Designing a minibinder against a DUF1876 protein

A tryptophan on a beta strand is the landmark of this site on the DUF1876 domain-containing protein from Nocardiopsaceae. The surface continues across neighboring strands to an acidic loop and a helix studded with charged side chains. The starting binder had 86 residues.

Target sequence: MHTMKRWNIDILLSEESEGEYTRTWAEVGLASDDGSSLRGHGMARKHPADEDVPEIGDELAVSRALADLSRQLRQVAAEDISEHTGTPWRP

Starting binder: GKIFRMYNFGEDADPNSDDPYEREAYEEYQIYLELVSELREKYDISASKFARFEGAALFAYGYSKPKNLEAARKLLESVLLEVLAQ

In silico complex, binder last:
Amino acid sequence: MHTMKRWNIDILLSEESEGEYTRTWAEVGLASDDGSSLRGHGMARKHPADEDVPEIGDELAVSRALADLSRQLRQVAAEDISEHTGTPWRP
Amino acid sequence: GKIFRMYNFGEDADPNSDDPYEREAYEEYQIYLELVSELREKYDISASKFARFEGAALFAYGYSKPKNLEAARKLLESVLLEVLAQ
């Protein structure tokens, strides 16, 4: 038996100034076919003395948002496994 | 020249840094952690919902930059209650 599923992640980046420094916010959304969703968040704040290289802020913020999403998804999976087995799941 | 310094709201900040921006970020993150710990003890919620709360809470805290401890507590509690309503 061969079953394929497709999940999608949408990434939203926002770059803004806060006083003397630039910060980047990232939100990553995972949507499944059954309508459930998770959202991860990440940030990168450039020190005002450093050169302004927007790509670095974008990359770091997105990387951190994806890590946050991954952490949340692992907890959902752990709960689902425990519910089906009737015992705590230890990852 | 200086090294690039990109903080994730103080999580990676060095408390002993000679840079006041880095020390301030560290202190703000410690306040956040204390409030999150307080809310974990106050509410009995699943690990997956708490993980979802943690992600949303760090973002809301860093974005809003609440003026004092009471405002921060109210902000984080409101985020938790929204997660519990989902």

All structures here were computed, as was every verdict on whether binding improved, worsened or held steady; nothing was measured. Each candidate added mutations to the baseline, the best binder up to that point.

1. The first candidate combined G62A and Y63R in the binder's second helix. G62 had made a backbone hydrogen bond to target R23, and Y63 had rested on the landmark tryptophan, W25. Predicted affinity rose, and this became the baseline. A62 kept the bond and added contact with target W25 and M43, while R63 stayed against W25. The new methyl group may have filled a small gap, and arginine suits an aromatic ring with glutamates nearby, but the two effects were not separated.

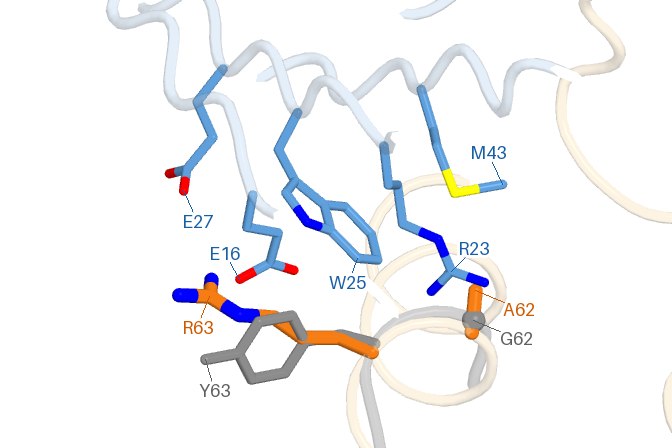
G62A and Y63R beside target R23, W25 and M43, with old side chains in gray, new ones in orange and target residues in blue. Here and below, any dashes link polar atoms that lie close in one sampled model; only those that persist from model to model count as bonds in the text.

2. Next came A51Y and G55T. Binder A51 had sat against target Q72 and Q75, with a backbone hydrogen bond to R71, while G55 had only grazed target H41 and the helix. By the model, this candidate was less likely to bind. It could not be placed reliably on the target, so crowding by the tyrosine or the branched threonine is only a guess.

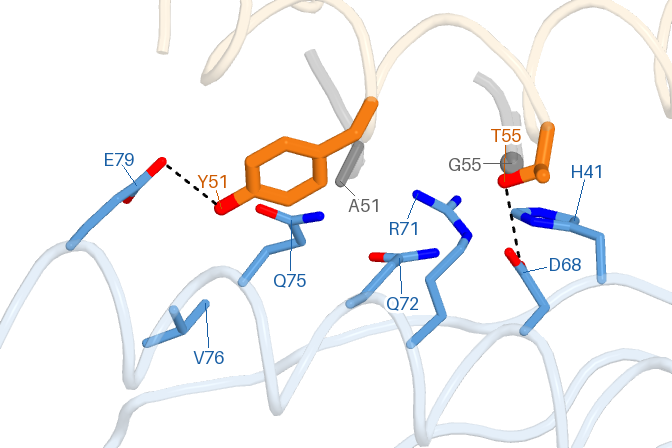
A51Y and G55T near target H41, D68, R71, Q72 and Q75.

3. N8Q, R52H and E54W were tried together. Binder N8 had leaned on target R64, R52 had brushed L38 and Q72, and E54 had formed a salt bridge with R71. Predicted affinity decreased, and the binding geometry became uncertain. Tryptophan cannot replace the charge pairing with R71, which may account for part of the loss.

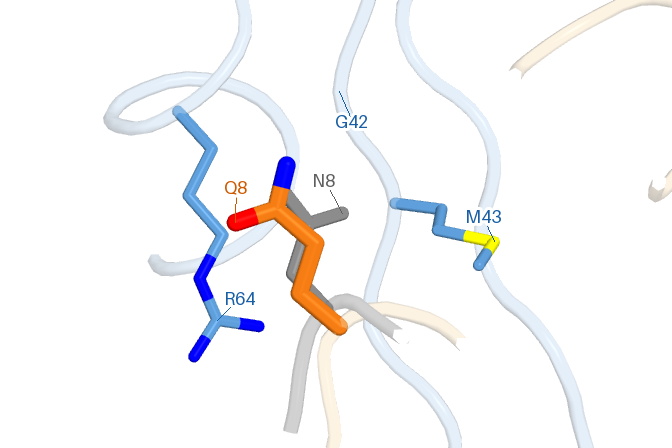
N8Q with target G42, M43 and R64.

4. This candidate carried N8F, G55A and F59D. Binder N8 had touched target R64, G55 had made only glancing contact, and F59 had lain across target W25, E27 and H41. Predicted affinity fell sharply, with no dependable model of the complex. F59D is a plausible culprit, since it put a negative charge where a ring had covered aromatic surface beside a glutamate.

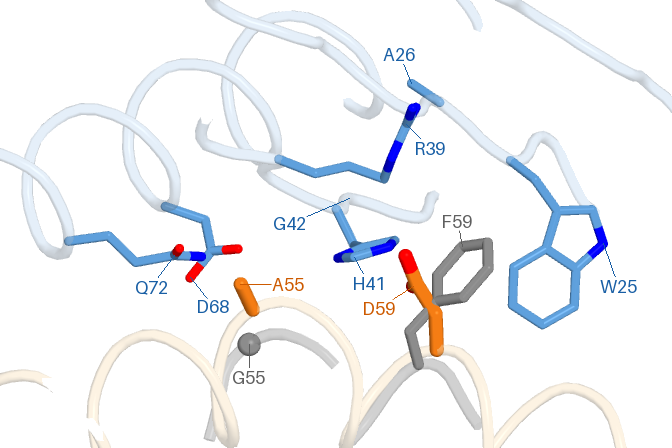
F59D and G55A laid onto the earlier design's pose, near target W25, H41, G42 and D68.

5. F4L and M6W changed the binder's N-terminal loop, and L75V its third helix. F4 had touched target D50 and I56; M6 had touched K46, I56 and L60, with a backbone bond to R64; L75 had no consistent partner. The model rated the result more likely to bind, and all three mutations were kept. W6 spread across target A44, R45, K46, I56, G57 and L60, L4 moved against E51, and V75 stayed off the interface. Binder F9 also gained a backbone bond to target R45. The broad indole probably filled the space between strand and helix better than methionine, though it was not tested alone.

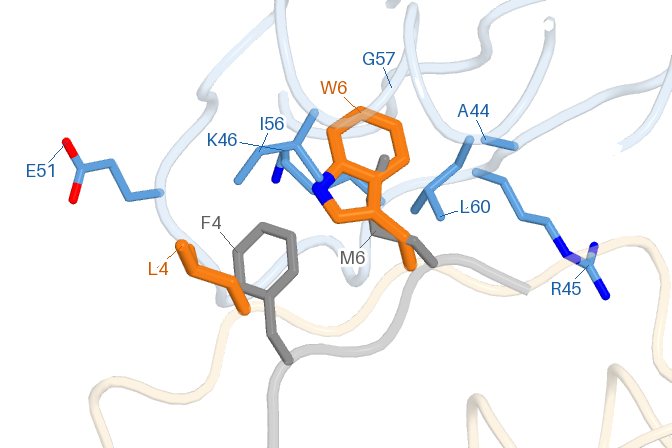
M6W and F4L among target A44, R45, K46, E51, I56 and L60.

6. I3T and A56G altered two fringe residues, which had just skimmed target D50 and H41, respectively. Predicted affinity was essentially unchanged, so the baseline stood. T3 formed a hydrogen bond to target D50, and G56 remained marginal. A bond at an exposed edge may earn little because water can serve the same partners.

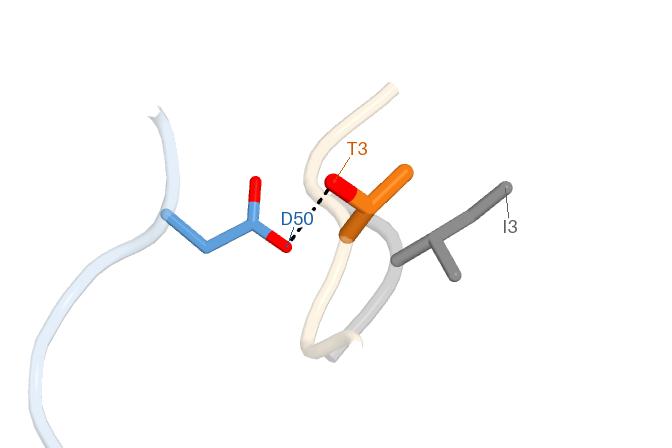
I3T next to target D50.

7. R5E, F9L and E54M came next. Binder R5 had a backbone bond to target H47 and a salt bridge with D50, F9 had covered M43 and bonded to R45 through its backbone, and E54 had paired with R71. This candidate was far less likely to bind, by the model, and had no trustworthy placement. Removing both charge pairs, with a glutamate now facing the acidic loop, is a reasonable explanation.

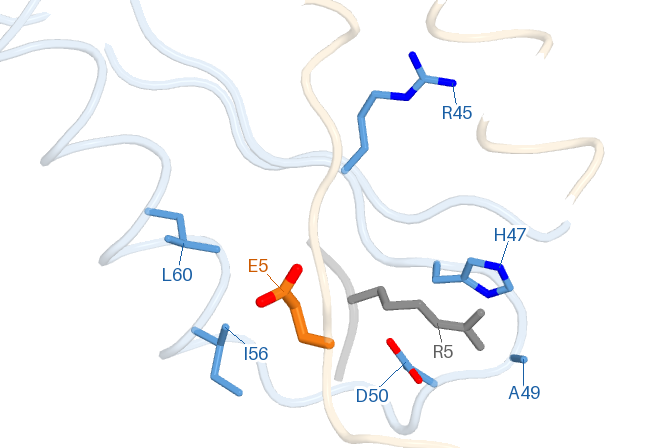
R5E near target H47 and D50.

8. The next pair was S48D and G55L. Binder S48 had hydrogen-bonded to target E79, and the backbone of G55 to target H41. Predicted affinity dropped steeply, and the model settled on no clear arrangement. Aspartate would be expected to repel E79, although the leucine could also have contributed.

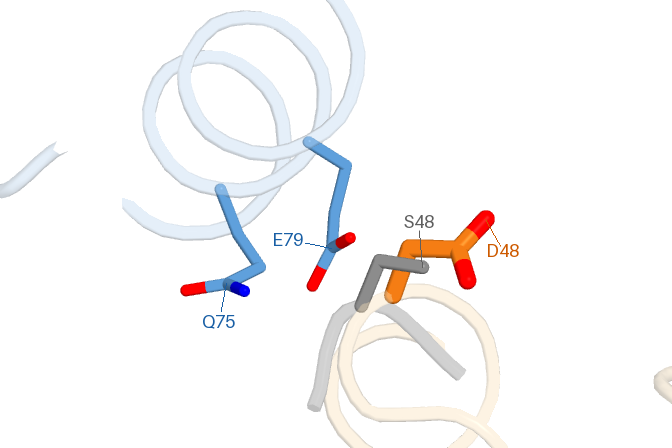
S48D beside target Q75 and E79.

9. This candidate made L4M, F9V and Y21V. Binder L4 had touched target E51, F9 had engaged M43 and R45, and binder Y21 had nestled against the target's own Y21, H47 and P48. The decrease in predicted affinity was large. M4 shifted to target I56, V9 kept M43 but lost the bond to R45, and V21 reached only target Y21. The salt bridge from binder E28 to target R45 disappeared, as did the bond from binder A62 to target R23. Valines were probably too short to stand in for the rings.

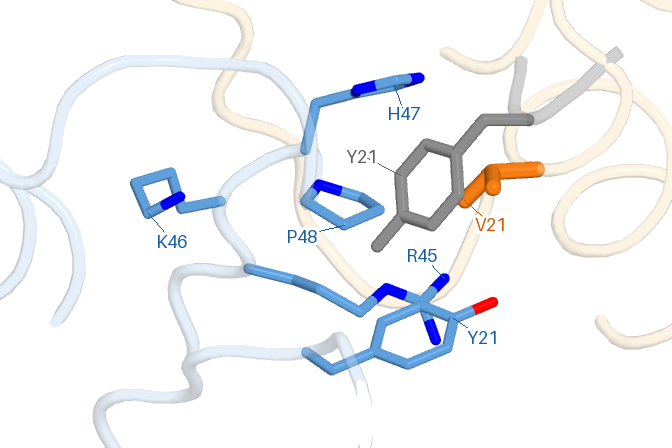
Y21V facing target Y21, H47 and P48.

10. S48Q was paired with K65Y. Binder S48 had bonded to target E79, while K65 had hovered at the edge of target E16, E18 and R23. Predicted affinity fell. Q48 touched target V76 and E79 without the hydrogen bond, and Y65 lay against R23. Contacts gained elsewhere did not compensate, perhaps because serine's short bond and lysine's charge near the glutamates were worth more.

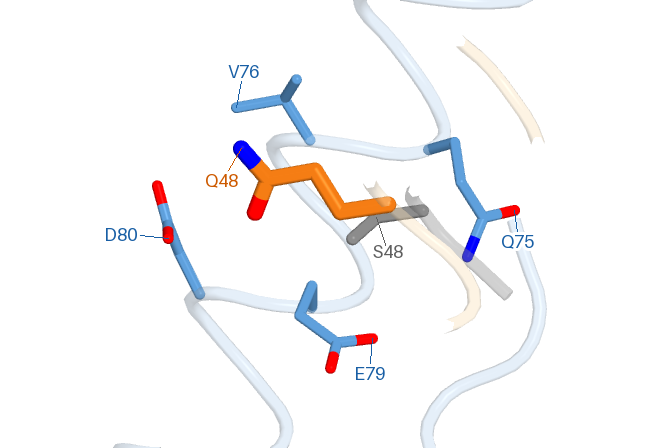
S48Q with target Q75, V76, E79 and D80.

11. A62G and R63Y restored two starting residues, alongside S37G in the binder's first helix. A62 and R63 had both touched target W25, with A62 also bonded to R23 and R63 forming salt bridges to E16 and E27. S37 had no regular target contact. The model judged binding much less likely and gave no reliable complex. This supports the first candidate's pair of mutations, though a glycine at 37 might also have weakened the helix.

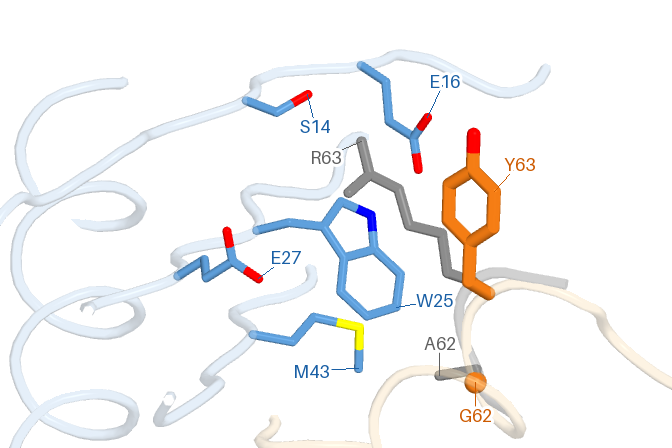
R63Y and A62G near target E16, W25, E27 and M43.

12. I3K and L4R changed neighboring positions in the N-terminal loop. Binder I3 had scarcely reached target D50, and L4 had rested on E51. Predicted affinity increased greatly, giving a new baseline. R4 formed a salt bridge with target E51 and lay along V53 and I56, while K3 remained only loosely near D50. Binder W6 gained contact with target T22 and a backbone bond to R64. Added positive charge probably suited the acidic loop, and either mutation could have supplied the benefit.

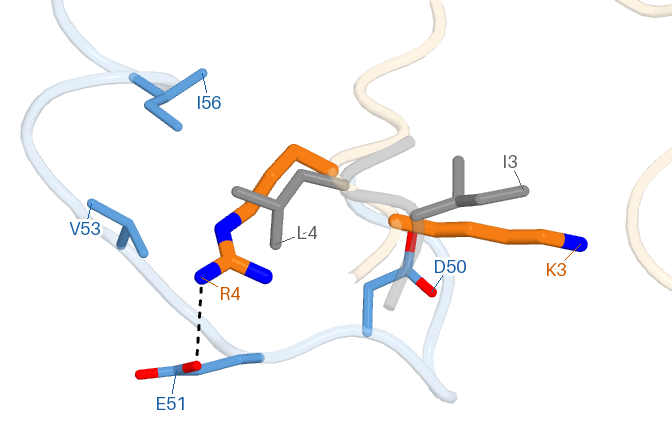
L4R and I3K beside target D50, E51, V53 and I56.

13. R4L, G55R and F59L followed. Binder R4 had paired with target E51, G55 had a backbone bond to H41, and F59 had covered W25, E27, H41 and G42. Predicted affinity rose, and the baseline took all three. L4 touched target E51 and I56 without a salt bridge, so that bridge was evidently dispensable here. R55 lay against target H41 and D68, and L59 against W25, H41, G42 and M43. Threonine, alanine and leucine at 55 had all appeared in losing candidates; arginine's flexible reach toward acidic D68 may have set it apart, though the accompanying mutations differed.

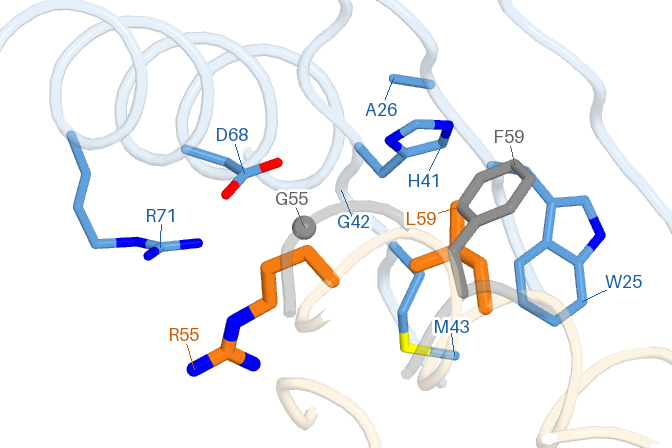
F59L and G55R among target W25, H41, G42, M43 and D68.

14. This candidate combined A25L and L59F. Binder A25 had been just within reach of target R45, and L59 had covered the patch between target W25 and M43. Predicted affinity held about level, and the baseline was retained. L25 pressed on target R45, and F59 traded M43 for E27. Meanwhile binder Y21 lost its hold on target R45, and binder D12 its salt bridge to target R64. Gains and losses may have canceled, and position 59 appeared to accept either side chain.

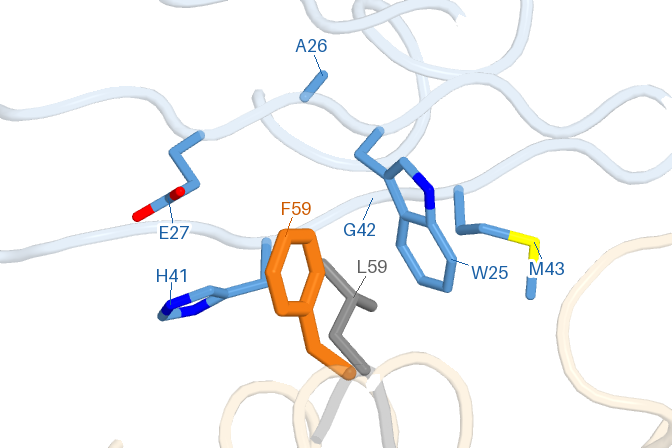
L59F over target W25, E27, H41, G42 and M43.

15. K2R, N8R and L59I were introduced together. Binder K2 had formed a salt bridge with target E51, N8 had touched R64, and L59 had sat on the W25 patch. Predicted affinity fell a long way, leaving the orientation unresolved. R8 may have been repelled by target R64, or isoleucine's branching close to the backbone may have fitted poorly.

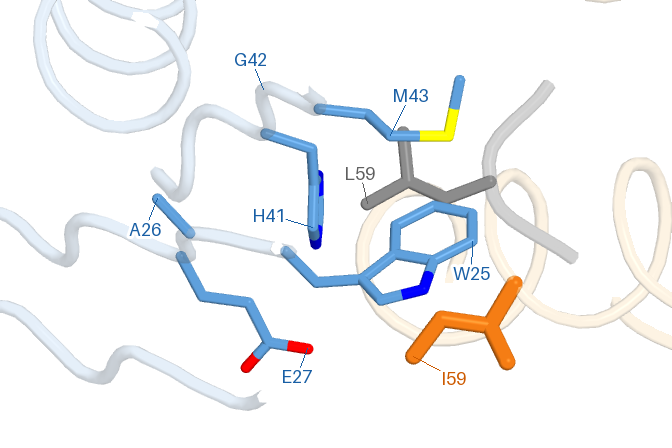
L59I near target W25, H41, G42 and M43.

16. R5K, A51Y and R63V each changed an interface residue. Binder R5 had engaged target H47 and D50, A51 had tucked against Q72 and Q75, and R63 had touched W25 while pairing with E16. By the model, binding became far less likely, and no convincing complex emerged. Valine removed a charge pair, and A51Y had now featured in two losses, but the blame could not be assigned.

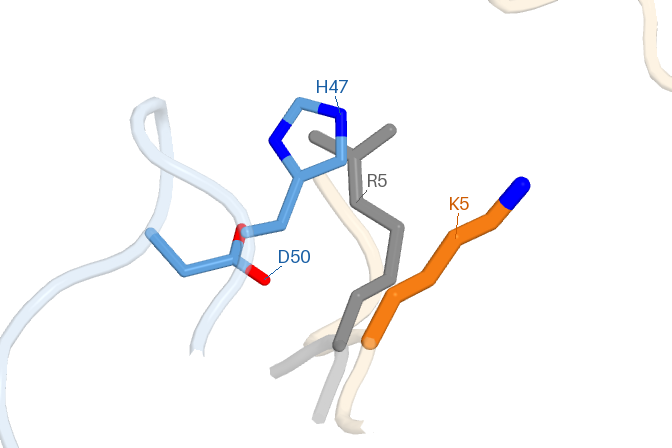
R5K beside target H47 and D50.

The best design overall was candidate 13, with a confidently modelled interface and a far higher predicted affinity than the start. It carried I3K, F4L, M6W, G55R, F59L, G62A, Y63R and L75V.

Final binder: GKKLRWYNFGEDADPNSDDPYEREAYEEYQIYLELVSELREKYDISASKFARFERAALLAYARSKPKNLEAARKVLESVLLEVLAQ

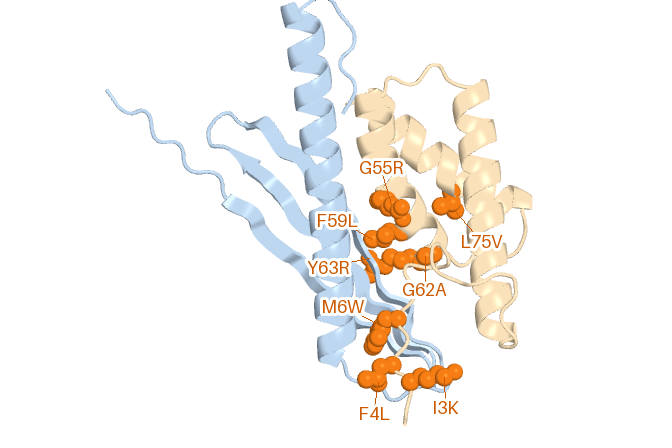
The whole final complex, with the target in pale blue, the binder in pale orange and side chains that differ from the start as orange spheres.

Because mutations always came in groups, the preferences at single positions are inferences. The predictions favor a binder loop that runs along target R45 and H47 through backbone hydrogen bonds, with tryptophan at 6 reaching I56 and L60, and positive residues such as K2, K3 and R5 near target D50 and E51. They favor aromatic rings at binder 9, over target M43, and at 21, against target H47 and P48.

Around target W25, the predictions favor leucine or phenylalanine at binder 59, alanine at 62 and arginine at 63. Along the target helix, they favor binder S48 for E79, a small residue at 51, E54 for R71 and R55 beside D68. They argue against shrinking the rings at 9 and 21, enlarging N8 or A51, and placing acidic side chains at 5, 48 or 59, where the target already has negative charge nearby.